# Mutating a nanobody against a DUF3107 domain-containing protein

Target, DUF3107 domain-containing protein: MPSTTTIDIHVEDRQILDERLDAAVKDLQEAAMLTGTHGIIVTRNRPGSYTATLSEQVPFGMTREIIL

Starting nanobody, numbered sequentially along the chain: QVQLVESGGGSVQAGGSLRLSCAASGNISILRFMGWFRQGPGKEREGVASIVLSSGKTYYTDSVKGRFTISQDNAKNTIYLQMNSLKPEDTAMYFCAGMDKNPWGSSNPGEGLYWGRGTQVTVSS

Structure prediction before any mutation:
């Protein structure tokens, strides 16, 4: 079991960004299904820069967005 | 708006087999994953097996690999868990779960994740 599962996304095209974010959430949901203990946080660091990660601070089955 | 109903639990001797079923109904097109979780006496709930509904790709926790097989029947909106070579350690309440394709943006706890009521599996030595 990975101790950290985080995906960084750097894309300027909005449609490509949406596709990459969906793929990242899908991958993290797959990992979350192994334990059932983590939700997902998607952080917008800046335009075109996102980080998606598993977090115990978000309930399993939920995805939260944070804008820095 | 999605209902999950498990069946097939029961009691069996160690080394035996059981097959669990989970029928999904309601707005099932929103689901991306389905899977099985279990909770044994005095233990935390743990993942057992899951399947990506669109591709059929499967995942298993290490303790069940080679013994359990998850599968789906799309015509019946049902997943199965074939449990072979059962051990007393497999004794647990088994829950079917479904995960939404994109629960993104939801502020309501529990939205995007659906649970069945569970079916008991008891393995005696």
């Amino acid at each position: 079991m990975p101790s950290t599962t985080t995906i960084d996304i750097h894309v300027e095209d909005r449609q490509i960004l949406d596709e990459r974010l969906d793929a990242a959430v899908k991958d993290l949901q797959e990992a979350a299904m192994l334990t059932g203990t983590h939700g997902i946080i998607v952080t917008r660091n800046r335009p075109g820069s996102y980080t998606a990660t598993l977090s115990e601070q978000v309930p399993f089955g939920m995805t939260r967005e944070i804008i820095l | 708006q999605v209902q999950l109903v498990e069946s097939g639990g029961g009691s069996v001797q160690a080394g035996g087999s059981l097959r669990l079923s989970c029928a999904a109904s309601g707005n099932i097109s929103i689901l991306r994953f389905m899977g099985w979780f279990r909770q044994g006496p005095g233990k935390e709930r743990e993942g057992v097996a899951s399947i990506v509904l669109s591709s059929g790709k499967t995942y298993y926790t290490d303790s069940v690999k080679g013994r359990f097989t998850i599968s789906q029947d799309n015509a019946k909106n049902t997943i199965y868990l074939q449990m072979n070579s059962l051990k007393p350690e497999d004794t647990a309440m088994y829950f079917c779960a479904g995960m939404d394709k994109n629960p993104w943006g939801s502020s309501n706890p529990g939205e995007g994740l659906y649970w069945g009521r569970g079916t008991q599996v008891t393995v005696s030595s």

All structures and binding changes here were predicted by modelling each variant's interface, not measured.

## 1. W104Y

Trp104 sat in the nanobody's CDR3, its contacts unknown because the starting design could not be placed reliably on the target. W104Y gave a better predicted binder and became the reference. Tyr104 rested against the target's Val42 and Thr63, where a smaller, more polar ring may have fitted more easily.

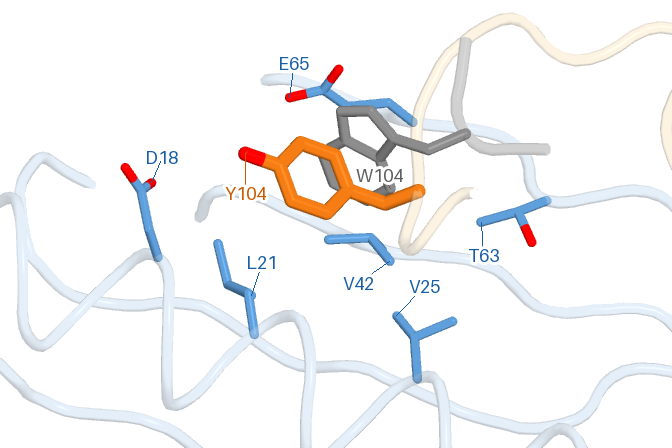
W104Y with target Asp18, Leu21, Val25, Val42, Thr63 and Glu65; the old side chain is gray, the new one orange and the target blue. The close-ups each come from a single predicted structure, whose polar contacts are dashed; the description keeps to bonds found in a majority of the models.

## 2. R32T/K101F

In CDR1, Arg32 formed a salt bridge with the target's Asp22, lay against Lys26 and hydrogen-bonded to Gln29. Lys101 in CDR3 only grazed Asp22. For R32T/K101F, the predicted call was far worse. No dependable pose remained. Threonine probably lacked arginine's reach, though either mutation could have been responsible.

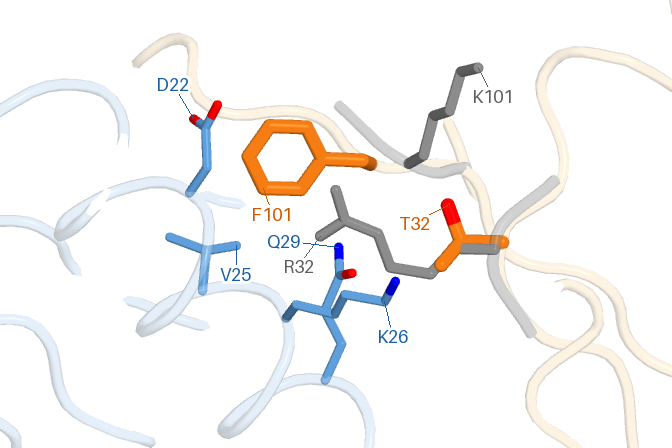
R32T/K101F with target Asp22, Val25, Lys26 and Gln29.

## 3. M99R

Met99 in CDR3 nestled against the target's Gln29, Met33 and Phe60. Incorporating M99R was predicted to reduce affinity. The pose became uncertain, plausibly because this largely nonpolar patch offered nothing to balance a buried charge.

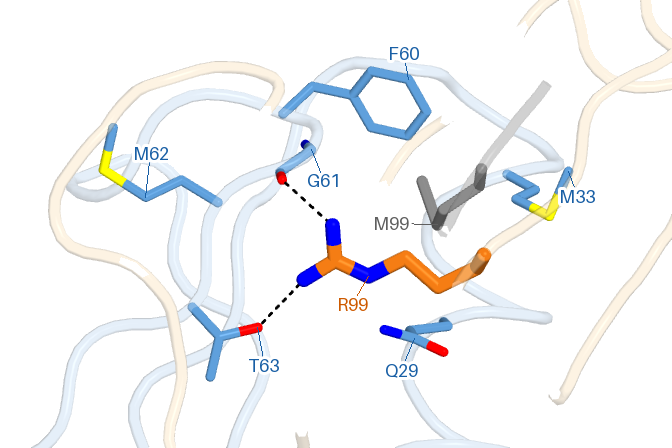
M99R with target Gln29, Met33, Phe60, Gly61, Met62 and Thr63.

## 4. F33W

Phe33 in CDR1 lay along the target helix, touching Lys26, Gln29, Glu30 and Met33. When F33W was introduced into the reference, predicted binding declined. The nanobody no longer docked convincingly, suggesting too little room for the larger ring.

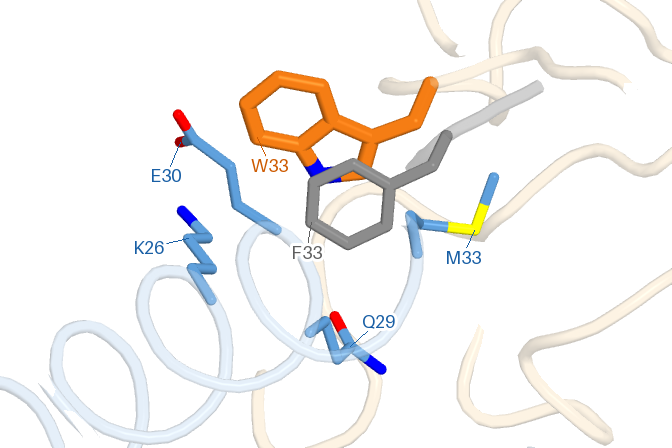
F33W with target Lys26, Gln29, Glu30 and Met33.

## 5. R32K

This mutation kept the positive charge of Arg32, the partner of the target's Asp22, Lys26 and Gln29. R32K made a worse predicted binder, with no reliable placement. Charge alone seemed insufficient, as lysine lacks arginine's flat end group and hydrogen-bonding geometry.

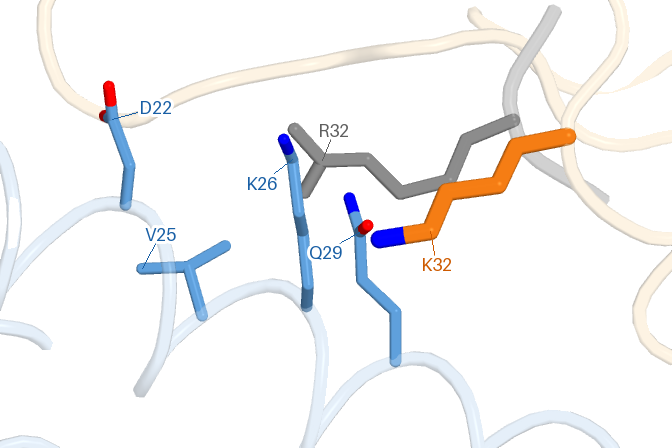
R32K with target Asp22, Val25, Lys26 and Gln29.

## 6. R32V/S50F

Arg32 still spanned the target's Asp22, Lys26 and Gln29, while Ser50 in CDR2 touched the target's Met33. The modelled verdict on R32V/S50F was worse. The binding mode was left unresolved. Valine cannot make arginine's polar bonds, and phenylalanine may have crowded the helix, but the two effects could not be separated.

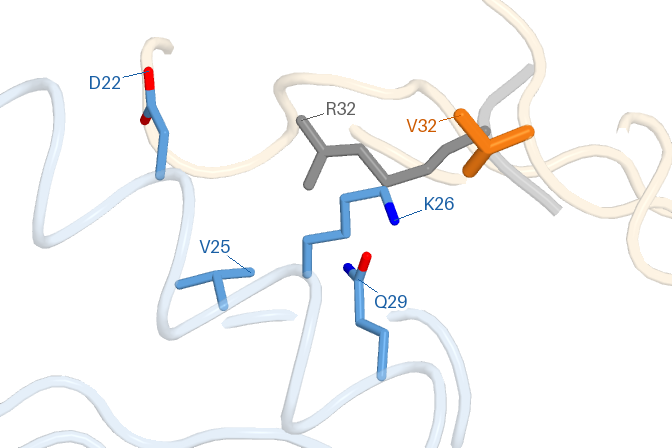
R32V with target Asp22, Val25, Lys26 and Gln29.

## 7. F33M

Here Phe33, pressed against the target's Lys26, Gln29, Glu30 and Met33, gave way to a flexible nonpolar chain. Incorporating F33M was predicted to boost affinity, and the variant became the reference.

The new methionine touched only the target's Glu30 and Met33. Meanwhile, the nanobody's Arg32 gave up its bonds to Asp22 and Gln29, gaining a salt bridge and packing with Glu30 and a hydrogen bond to the Lys26 backbone. A slimmer side chain probably let CDR1 settle differently on the helix, consistent with tryptophan's poorer result.

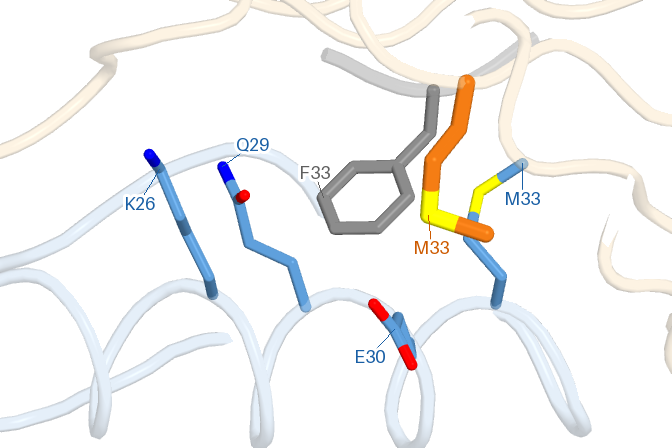
F33M with target Lys26, Gln29, Glu30 and Met33.

## 8. M33K/K101S

The nanobody's Met33 leaned on the target's Glu30 and Met33, whereas Lys101 had no persistent partner. With M33K/K101S in the reference, predicted binding fell sharply. No trustworthy pose emerged. A charge beside the target's methionine was a plausible cause, even with Glu30 nearby, but K101S could also have contributed.

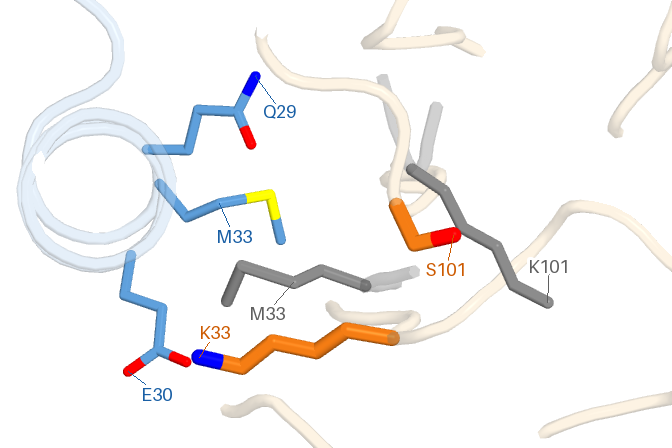
M33K/K101S with target Gln29, Glu30 and Met33.

## 9. G105S/N108T

In CDR3, Gly105 brushed the target's Thr63 and Asn108 brushed Met62. G105S/N108T brought essentially no change in predicted binding, so the reference stayed. Neither new residue held a lasting contact, suggesting that both side chains were peripheral. The nanobody's Tyr104 lost its packing with the target's Val25 and Val42 at no evident cost, which the contacts did not explain.

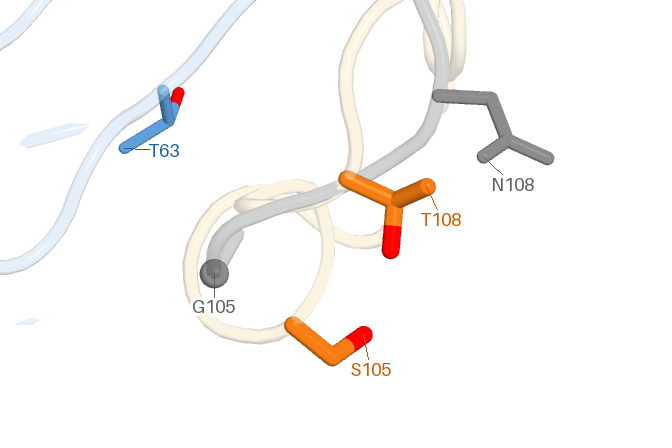
G105S/N108T with target Thr63.

## 10. P103Y

Pro103 in CDR3 made only glancing contact with the target's Gln29 and Thr63. For P103Y, the prediction came out worse. Despite its size, tyrosine merely skimmed Val25, Gln29 and Thr63. Proline's restraint on the loop may have mattered more than added surface.

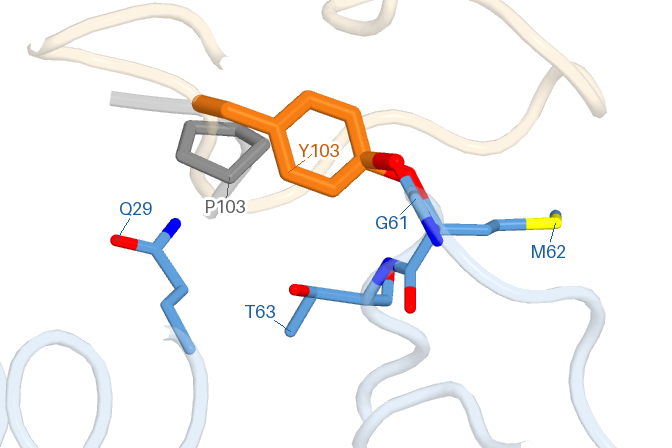
P103Y with target Gln29, Gly61, Met62 and Thr63.

## 11. S106G/L113W

Within CDR3, Ser106 lightly touched the target's Thr63, and Leu113 sat against Phe60 and Gly61. Incorporating S106G/L113W was expected to reduce affinity greatly. The model found no convincing arrangement. Tryptophan may have been too bulky for that target loop, or glycine may have loosened CDR3.

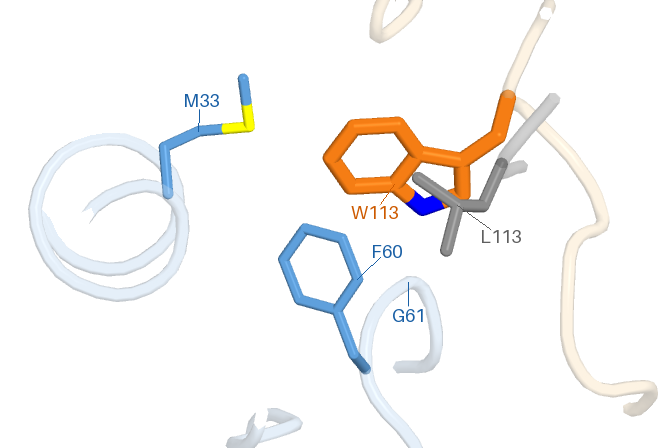
L113W with target Met33, Phe60 and Gly61.

## 12. Y59K

Tyr59 in CDR2 hydrogen-bonded to the target's Glu30 and rested on both Glu30 and Leu34. Once Y59K entered the reference, modelled binding declined. Lysine kept the Leu34 contact but formed no salt bridge with Glu30. The nanobody's Gly47 gained a backbone hydrogen bond with Leu34, while Arg32 lost its packing against Glu30. Tyrosine's ring and hydroxyl apparently suited this site better than a complementary charge.

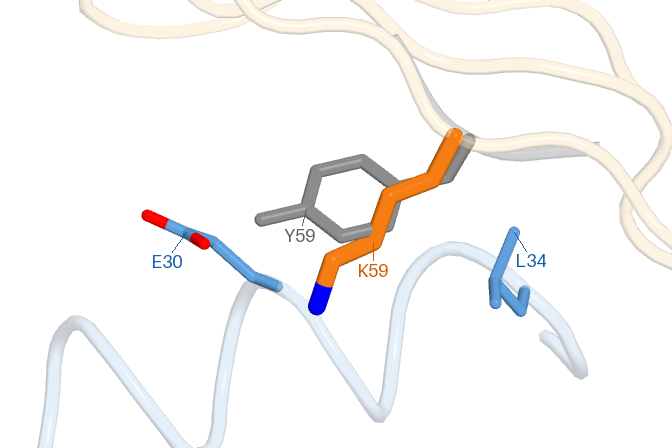
Y59K with target Glu30 and Leu34.

## 13. R32Y

Arg32 now lay against the target's Lys26 and Glu30, with a hydrogen bond to the Lys26 backbone and a salt bridge to Glu30. R32Y yielded a better predicted binder and was carried forward as the reference.

Tyr32 kept both packing contacts and hydrogen-bonded to Glu30, so a positive charge was dispensable here. Arginine and tyrosine share length, a flat surface and a polar tip, a combination missing from the lysine, threonine and valine tried earlier. Removing a positive charge beside Lys26 may also have helped.

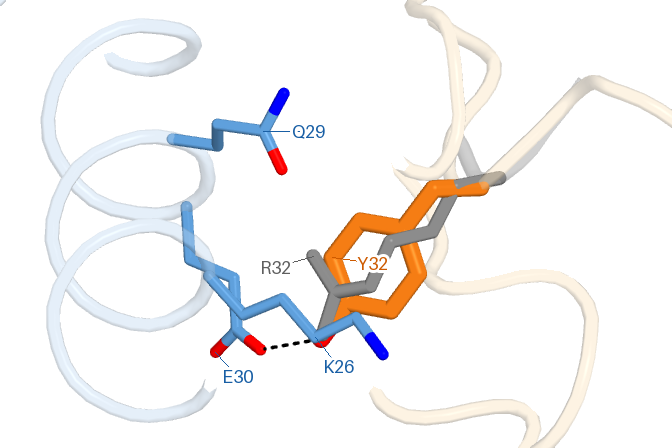
R32Y with target Lys26, Gln29 and Glu30.

## 14. P103G

In the current reference, Pro103 sat against the target's Gln29. The computed call on P103G was worse. Glycine lost that contact and only grazed Val25. With both a larger and a smaller replacement disfavored, proline's compact, rigid ring seemed to be what helped.

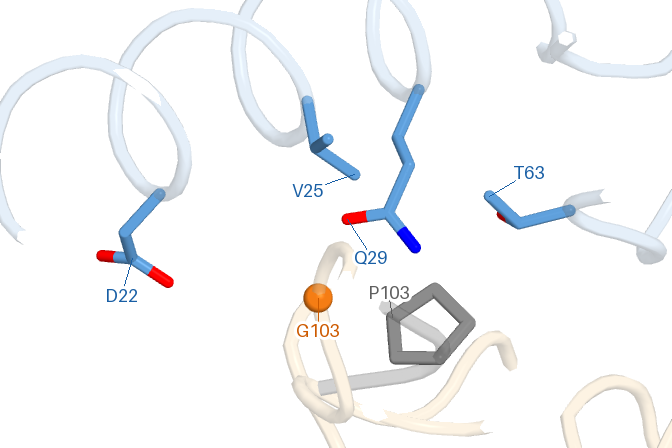
P103G with target Asp22, Val25, Gln29 and Thr63.

## 15. G105I

Gly105 was in faint contact with the target's Glu65. Incorporating G105I was predicted to leave affinity about the same, and the reference was kept. Isoleucine, like serine before it, found no regular partner, so side chains here probably pointed away from the target.

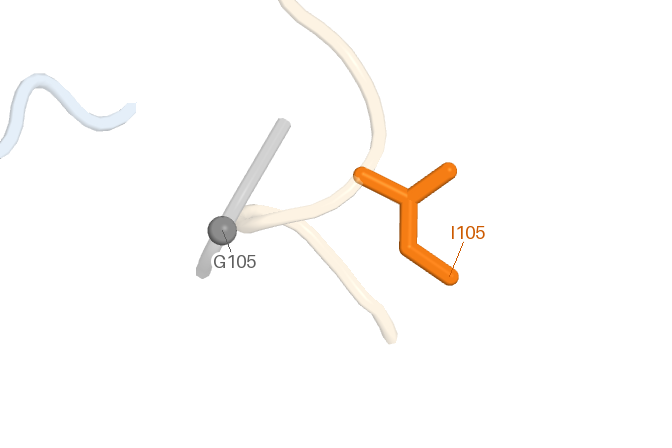
G105I, with the old nanobody laid onto the new pose and no target residue close enough to be drawn.

## 16. G35I

Gly35 in CDR1 lay just within reach of the target's Met33. When G35I was introduced, predicted binding dropped steeply.

The pose shifted, leaving Ile35 at the fringe of the target's Phe60 and Gly61. The nanobody's framework Phe37 lost the target's Met33 and Gly36, and its own Met33 moved from Glu30 to Gln29. New contacts, from Tyr59 to the target's Met33 and from the Tyr104 backbone to Asp22, did not compensate. Glycine had probably left space that the target's methionine needed.

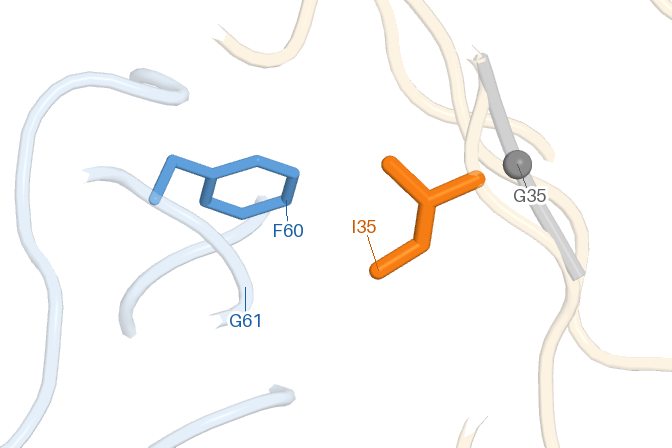
G35I with target Phe60 and Gly61, the old nanobody laid onto the new pose.

## 17. D100G/N102G

In CDR3, Asp100 hydrogen-bonded through its backbone to the target's Gln29, and Asn102 had no consistent contact. D100G/N102G produced a better predicted binder and became the reference.

Gly100 kept the backbone bond, and Gly102 brushed Val25 and Gln29. Further along the loop, Tyr104 gained packing with the target's Asp22, and the backbones of Gly105 and Gly112 gained hydrogen bonds to Asp18 and the Gly61 backbone, respectively. The glycines may have let CDR3 mould itself to the target, although neither was tested alone.

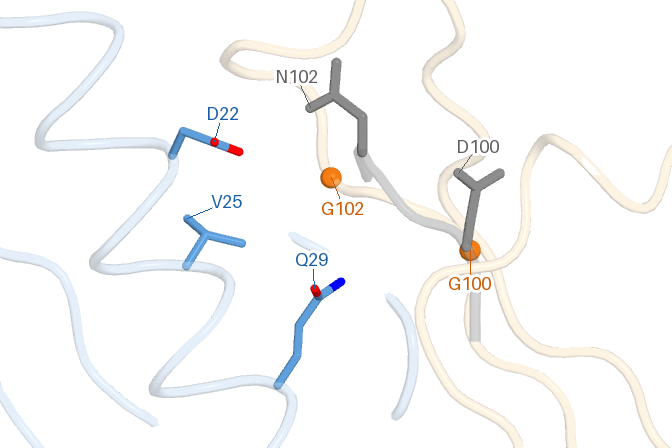
D100G/N102G with target Asp22, Val25 and Gln29.

## The best design and what the target favored

Variant 17 was the best overall, carrying R32Y/F33M/D100G/N102G/W104Y. It had a confidently modelled interface and was predicted to bind far better than the starting nanobody.

Final sequence: QVQLVESGGGSVQAGGSLRLSCAASGNISILYMMGWFRQGPGKEREGVASIVLSSGKTYYTDSVKGRFTISQDNAKNTIYLQMNSLKPEDTAMYFCAGMGKGPYGSSNPGEGLYWGRGTQVTVSS

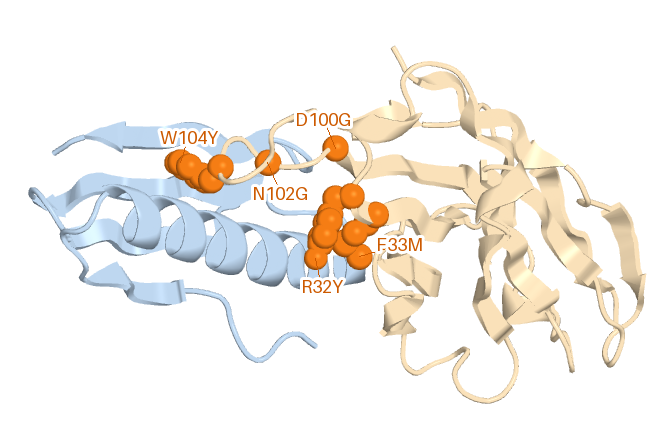
The whole final complex, with the target pale blue, the nanobody pale orange and side chains that differ from the start as orange spheres.

Around the target's Met33 and Phe60, the predictions favored nonpolar side chains with room to fit: the nanobody's Met33, Met99 and Leu113, backed by framework Phe37 and Trp115, with small Gly35 and Ser50 nearby. At the target's Glu30, they favored tyrosines at 32 and 59, each offering a ring to lie on the helix and a hydroxyl for hydrogen bonding. The nanobody's Lys57 added a salt bridge to Glu30, though it was never varied.

In CDR3, the predictions favored Tyr104, which ended up against the target's Leu21, Asp22, Val25 and Val42 and hydrogen-bonded to Glu65. They also favored a rigid Pro103 alongside the glycine pair at 100 and 102. Backbone hydrogen bonds from positions 100, 105 and 112 helped hold the loop, as did Glu111 against the target's Met62 and Thr63, while the side chain at 105 mattered little.

The predictions argued against extra bulk at nanobody positions 33 and 35, arginine at 99, lysine at 32 or 59, and replacing Pro103. Short side chains at 32, lysine at 33 and large rings at 50 or 113 also looked unfavorable, but only in paired mutations.